Reading a nanobody interface, change by change

The surface this nanobody covers belongs to a helix-turn-helix domain-containing protein from Gammaproteobacteria. It is built from two stretches of helix and loop, one rich in phenylalanine and sulfur-containing side chains, the other more polar and running into an acidic, glycine-rich loop.

The target sequence: MTESNLFELVQLIKSAAGDPSAMTDAIWEAGYRQPERTAEEAAQITIDTFLCCNSFDMPTEFWPRNYDSVLQNELMKAVGGEDGELLGADLKTIASNVINAGFSKEATNG

The starting nanobody: EVQLVESGGGVVQPGGSLRLSCVASRITSKPPSSAWYRQTPGNQRDWLATIMYYGKLFYADSVKGRFTVSRDNAKNTVYLQMNSLRPEDTALYYCRDSSTIYWGQGTLVTVSS

The two are predicted to dock like this:
């Protein structure tokens, strides 16, 4: 499962060719998700996201409007790394970091 | 304390292009999230765009499709590429990042025929 996910992630990232937004979209559309959070954990990452948006005076219509948007933001952080250090890194390194951040695809029938 | 220096402003005709730069003046660390703003006399500073350290981009509707933010981590520089400029884009342009609460002097963009 995990090794199959790594191979699939590398292929998804390859087709998105150096565009972190496109990589994130491809991985999300393929069904990769983190394990469900507790209500308190979900609230905390949502609050942290809003504090960041507020610190740049972003109009509120650009703040996440649903929890899936917050989770996609978490995925994009995994694609880019904690300090953006993975922007431009090789595909296997990026895919490994996405897996290490807890993103996986639920097993299908069979 | 990190200070940000805006540059690249100038006078252009409508439809023209300019690229603004935002450079940390002295100290670079990990690439912070950054944002661009502009201000006309007598008005509040308007948010234009944000680039998160992990690459996510946000644009105000007034500039979406005409302005593009990019980053060069090796130079610790954030750029604002402005295309299809209009007279209403005339303003003093500022950048800021997550490392400081202070504003620089800005760079003036004038769009007139």
């Amino acid at each position: 499962m995990t090794e199959s996910n790594l191979f699939e992630l590398v292929q998804l990232i390859k087709s998105a060719a150096g565009d972190p937004s496109a990589m994130t979209d491809a991985i999300w559309e393929a069904g990769y998700r983190q394990p469900e959070r507790t209500a308190e954990e979900a609230a905390q990452i949502t609050i942290d996201t809003f504090l960041c948006c507020n610190s740049f005076d972003m109009p509120t219509e650009f703040w996440p409007r649903n929890y899936d948007s917050v989770l996609q933001n978490e995925l994009m952080k995994a694609v880019g790394g904690e300090d953006g250090e993975l922007l431009g890194a090789d595909l296997k390194t990026i895919a490994s970091n996405v897996i290490n951040a807890g993103f996986s695809k639920e097993a299908t029938n069979g | 304390e990190v200070q940000l220096v805006e540059s690249g402003g100038g006078v252009v005709q409508p439809g023209g292009s300019l690229r603004l730069s935002c450079v940390a003046s002295r100290i670079t660390s990990k690439p912070p999230s950054s944002a661009w703003y502009r201000q006309t006399p007598g008005n509040q500073r308007d948010w234009l765009a944000t680039i998160m350290y992990y690459g996510k981009l946000f644009y105000a509707d007034s500039v979406k499709g005409r302005f593009t933010v990019s980053r060069d981590n090796a130079k610790n520089t954030v750029y604002l590429q402005m295309n299809s400029l209009r007279p209403e884009d005339t303003a003093l342009y500022y950048c800021r990042d997550s490392s400081t609460i202070y504003w620089g002097q800005g760079t003036l963009v004038t769009v007139s025929s």

All structures and binding outcomes here come from prediction, not measurement. Numbering runs sequentially along each chain and follows no antibody scheme.

At the start, binder Ser33, Ala35, Trp47, Thr50, Met52 and Phe58 cover target Cys52, Phe56, Met58, Pro59 and Phe62. Binder Pro31, Tyr53, Tyr54 and Lys56 meet the polar stretch. Each step alters the best binder so far, called the reference, and is judged against it.

What does Tyr53→Ser do in CDR2? It brings a predicted gain and becomes the reference. Tyrosine rests against target Glu82, whereas serine hydrogen-bonds to that residue's backbone and makes a backbone-to-backbone bond with target Gly84. Binder Tyr54 also reaches Glu82, so the smaller residue probably lets the loops approach more closely.

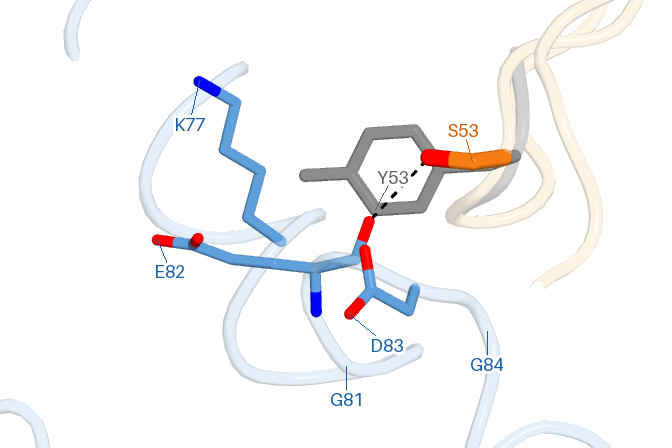
Tyr53→Ser beside target Glu82, Asp83 and Gly84, with the old side chain gray, the new one orange and target residues blue. The close-ups each come from a single predicted structure, whose polar contacts are dashed; the discussion ignores those that don't recur across predictions.

How does Tyr54→Arg fare next door? Predicted affinity is much lower. The tyrosine hydrogen-bonds to target Asn73 and lies against Met76, Lys77 and Glu82, while the arginine variant cannot be placed reliably. Losing the ring and bringing a positive charge near Lys77 may both contribute.

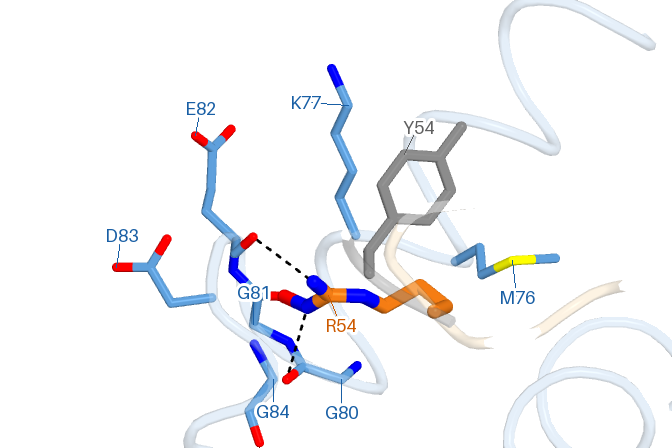
Tyr54→Arg near target Met76, Lys77 and Glu82.

What about Pro31→Asn with Gly55→Val? The predicted loss is large, and no dependable binding arrangement emerges. In the reference, the proline contacts target Asp83 and the glycine grazes target Met76 and Leu87. Both residue types shape loops, so either change could be responsible.

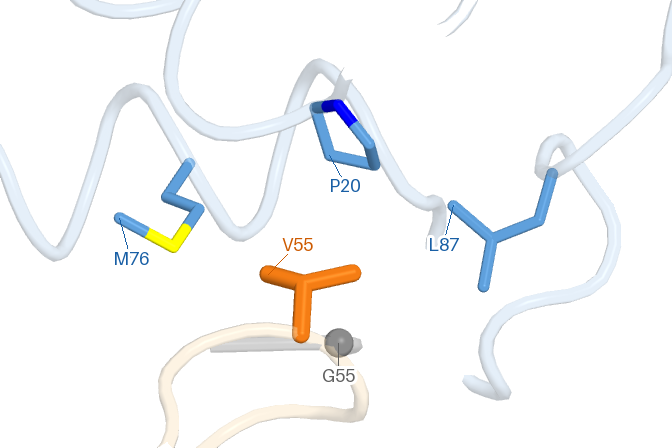
Gly55→Val near target Pro20, Met76 and Leu87.

What follows from Lys30→Ala and Thr50→Ile? The modelled interface deteriorates sharply, leaving the binder's position uncertain. Alanine cannot keep the lysine's salt bridge to target Asp83, and isoleucine may crowd the threonine's place against target Phe56 and Met58. The two effects cannot be separated.

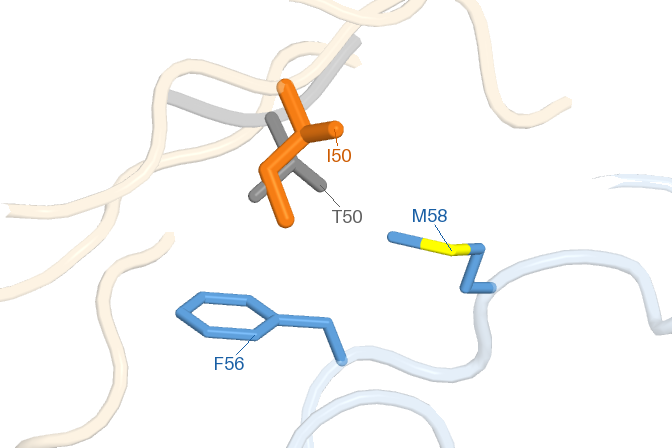
Thr50→Ile beside target Phe56 and Met58.

Where does Pro31→Val with Ser53→Tyr lead? Predicted affinity is about the same, and the reference stays. Valine touches target Asp83 as proline does. Tyrosine exchanges the serine's hydrogen bonds for packing on target Glu82 and Asp83. Since this reverses the first step, valine may be offsetting a cost.

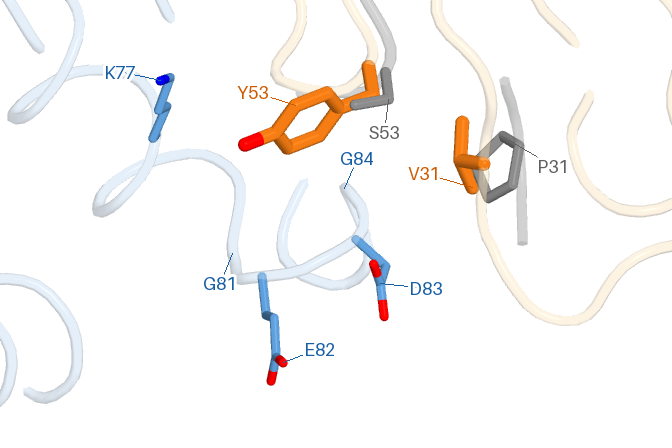
Ser53→Tyr and Pro31→Val around target Glu82, Asp83 and Gly84.

What do Thr28→Ile and Phe58→Ile bring? The modelled interface improves, and both are carried forward. Position 28 has no lasting target contact before or after. Binder Ile58 keeps target Met58 but gives up target Phe62, which binder Asp61 now meets. The smaller side chain may let the framework settle closer, though neither change is tested alone.

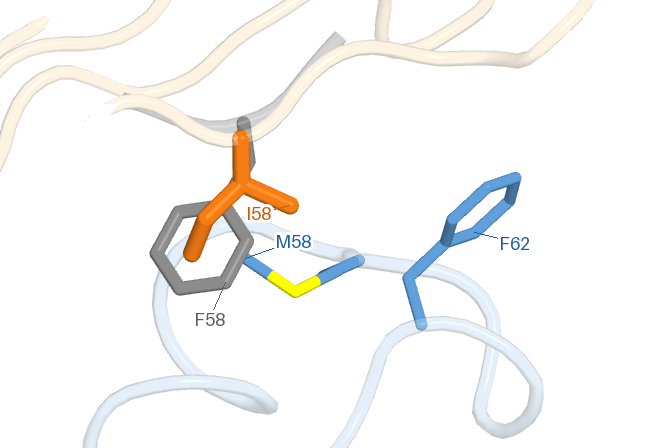
Binder Phe58→Ile beside target Met58 and Phe62.

How does the new reference take Pro31→Leu with Ser53→Phe? It suffers a large predicted loss, with no trustworthy placement. The proline by now only brushes target Asp83, while the serine bonds to target Glu82 and Gly84. A bulky nonpolar ring probably suits that backbone poorly, but leucine may share the blame.

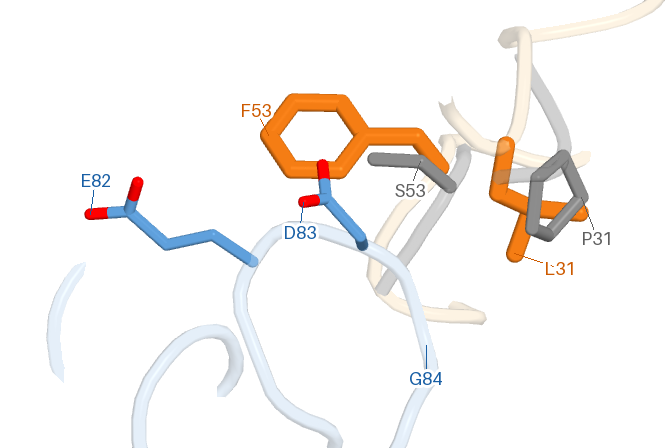
Ser53→Phe and Pro31→Leu, overlaid on the reference pose near target Glu82, Asp83 and Gly84.

And Tyr54→Glu with Arg96→Leu? Predicted affinity is far lower, and the complex is uncertain. The tyrosine covers target Met76, Lys77 and Glu82, and the arginine bonds to the backbone of target Ser55 and pairs with Asp57. Both changes make the binder more negative, plausibly a drawback against these acidic loops.

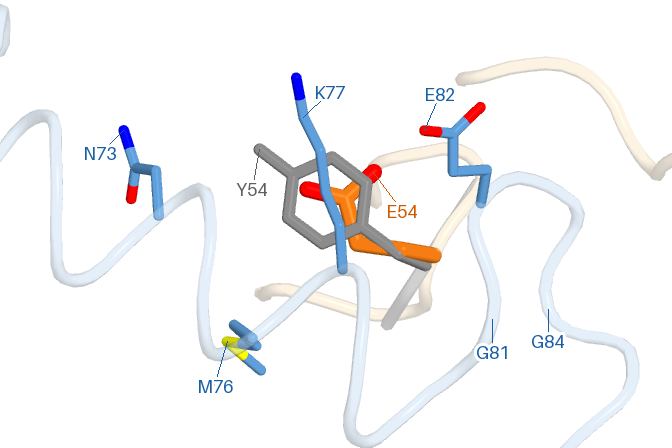
Tyr54→Glu, overlaid on the reference pose near target Met76, Lys77 and Glu82.

What comes of Met52→Trp and Tyr59→Glu? The pair gives a predicted gain and enters the reference. Methionine reaches only target Cys52, whereas the broad tryptophan ring also covers Cys53 and Phe56. Binder position 59 hardly meets target Phe62 either way. Elsewhere, binder Ile58 picks up Phe62 and Arg96 loses its salt bridge. Wider hydrophobic coverage is a plausible cause, but the credit belongs to the pair.

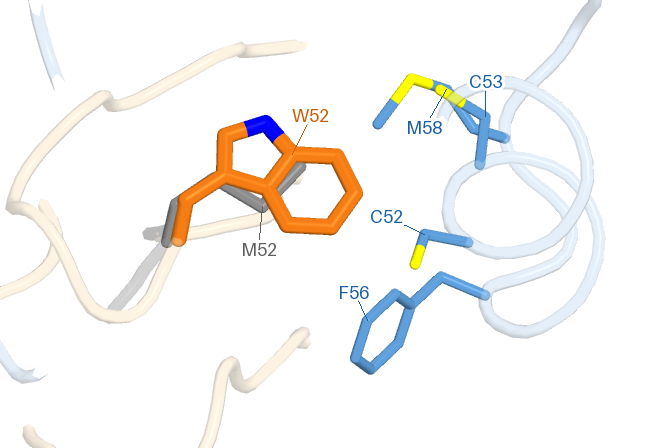
Binder Met52→Trp beside target Cys52, Cys53, Phe56 and Met58.

What does Ser53→Leu do by itself? The modelled interface deteriorates badly, and no convincing pose remains. Serine fits against target Asp83 while bonding to Glu82 and Gly84. Leucine is larger and has no hydroxyl, which likely spoils that close polar fit.

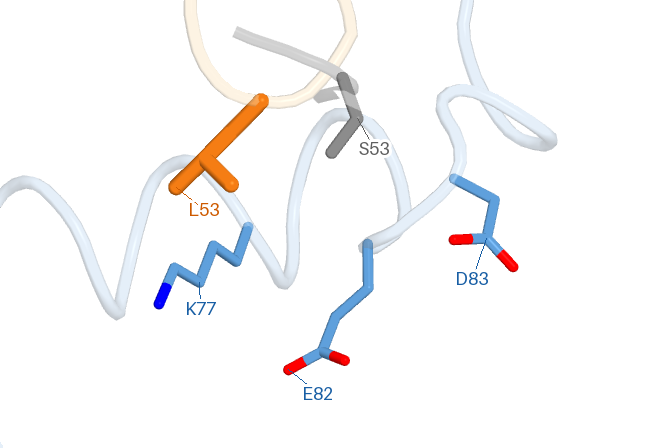
Ser53→Leu, overlaid on the reference pose near target Lys77, Glu82 and Asp83.

What if Ser53→Tyr comes with Ile58→Phe? The result is a large predicted loss. Tyrosine keeps a bond to the backbone of target Glu82 but lacks the one to Gly84. Phenylalanine contacts target Met58 and Phe62 as isoleucine does, yet binder Asp61 loses Phe62. Added bulk at either site could be the cause.

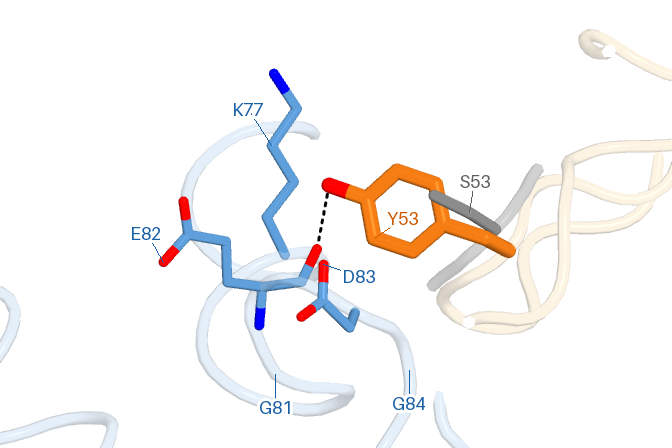
Ser53→Tyr beside target Glu82, Asp83 and Gly84.

How do Ser33→Met and Glu59→Tyr fare? Predicted affinity is much lower. Methionine keeps the serine's contact with target Phe56 and adds Cys52, while position 59 stays peripheral. However, binder Trp52 loses target Cys52, binder Thr50 loses Phe56, and binder Lys30 loses its salt bridge. The longer side chain may gain its contact by displacing its neighbours.

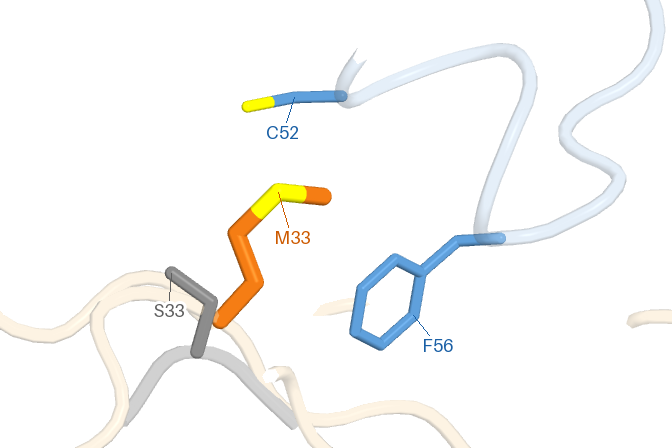
Ser33→Met beside target Cys52 and Phe56.

What happens with Pro31→Val and Trp52→Met? Predicted affinity is essentially level, so the reference stands. Valine touches target Asp83 more fully, methionine retreats to target Cys52 alone, and binder Ser53 loses its bond to target Gly84. Valine may compensate, or the lost contacts may matter less than they appear to.

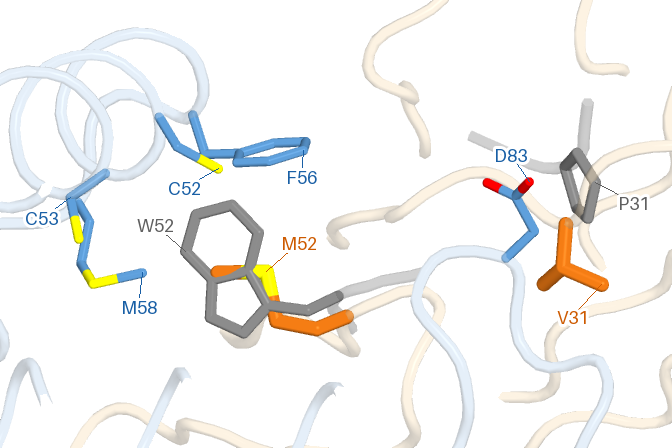
Trp52→Met and Pro31→Val with target Cys52, Cys53, Phe56 and Asp83.

What about Ser53→Tyr alone? Here the modelled interface deteriorates greatly. Tyrosine leans on target Glu82 and Asp83 but makes neither of the serine's hydrogen bonds. Binder Arg96 regains its salt bridge to target Asp57, which evidently does not make up the difference.

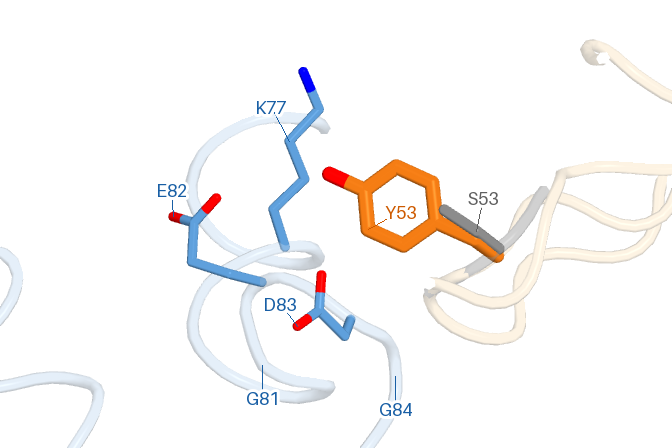
Ser53→Tyr near target Lys77 and the loop from Gly81 to Gly84.

What is the effect of Tyr54→His with Gly55→Pro? A large predicted loss follows, with no reliable docking. Histidine offers less surface than the tyrosine lying on target Met76 and Lys77. Proline restricts the backbone where glycine skims target Met76 and Leu87. Either could unsettle CDR2.

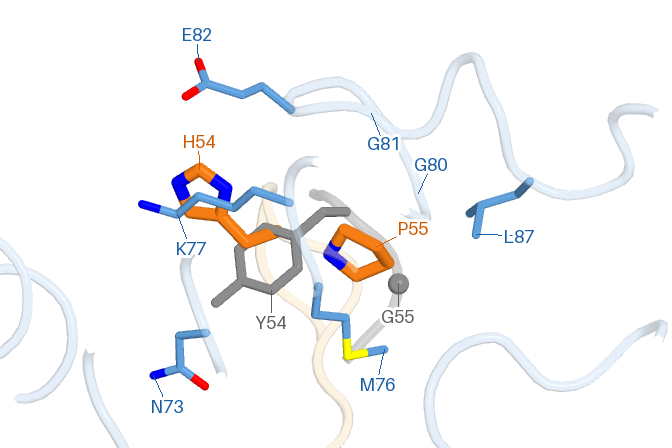
Tyr54→His and Gly55→Pro, overlaid on the reference pose near target Met76, Lys77 and Leu87.

Where does Ser29→Asp leave the binder? Predicted affinity is about unchanged, and the change is not kept. Neither residue holds a steady contact with the target, which probably explains the indifference.

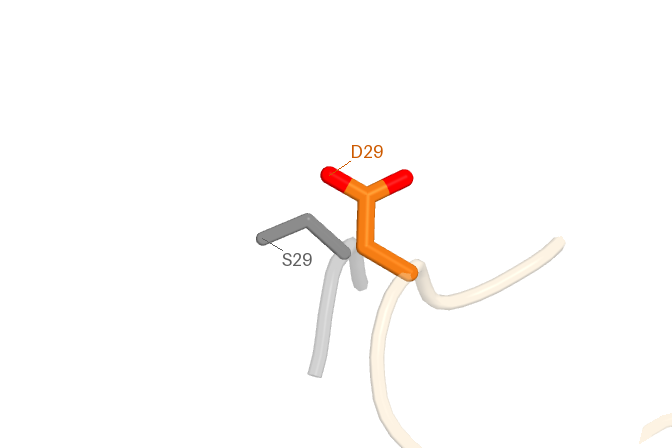
Ser29→Asp, with no target residue close enough to draw.

What do Thr50→Glu and Ser98→Phe produce? Predicted affinity is far lower, and the binder finds no well-defined position. Threonine sits against target Phe56 and Met58, where burying a charge would likely be costly. The serine only just reaches Phe56, and a ring in its place might add crowding.

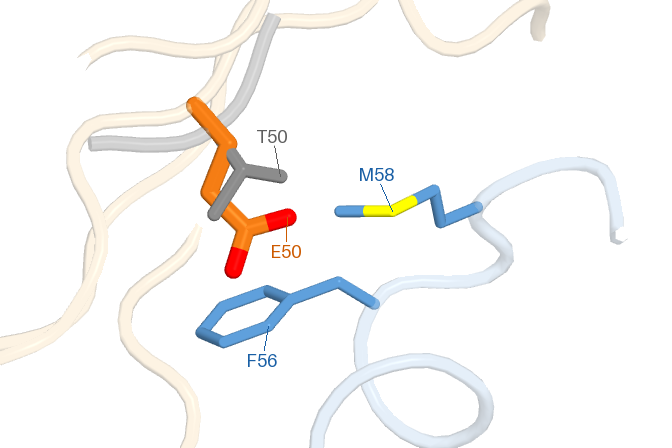
Thr50→Glu, overlaid on the reference pose near target Phe56 and Met58.

The best design overall carries Thr28→Ile, Met52→Trp, Tyr53→Ser, Phe58→Ile and Tyr59→Glu. Its interface is modelled with confidence, and its predicted gain over the start is large.

Its sequence: EVQLVESGGGVVQPGGSLRLSCVASRIISKPPSSAWYRQTPGNQRDWLATIWSYGKLIEADSVKGRFTVSRDNAKNTVYLQMNSLRPEDTALYYCRDSSTIYWGQGTLVTVSS

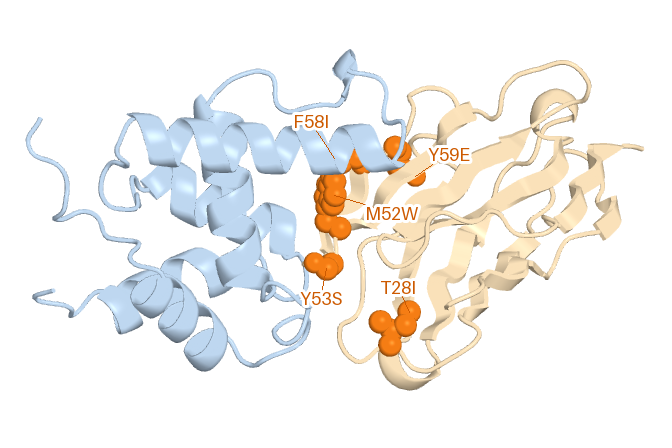
The final complex, with the target pale blue, the binder pale orange and side chains that differ from the start as orange spheres.

What, then, does this target want? Over its hydrophobic patch around Phe56 and Met58, the predictions favor binder Trp47, Trp52 and Ile58 alongside compact Ser33, Ala35 and Thr50, with Tyr37 bonding to the target backbone. Methionine also serves at binder position 52 when paired with Val31. On the polar side, they favor a small, polar Ser53 against the backbone of the target's acidic loop, an aromatic Tyr54 over target Met76 and Lys77, and lysines at binder positions 30 and 56 for target Asp83 and Asn73.

The clearest things to avoid are arginine at binder position 54 and bulk at 53, where tyrosine matches serine only alongside Val31. Less certainly, because these changes come in pairs, the predictions also disfavor enlarging Ser33 or Thr50 and replacing Gly55.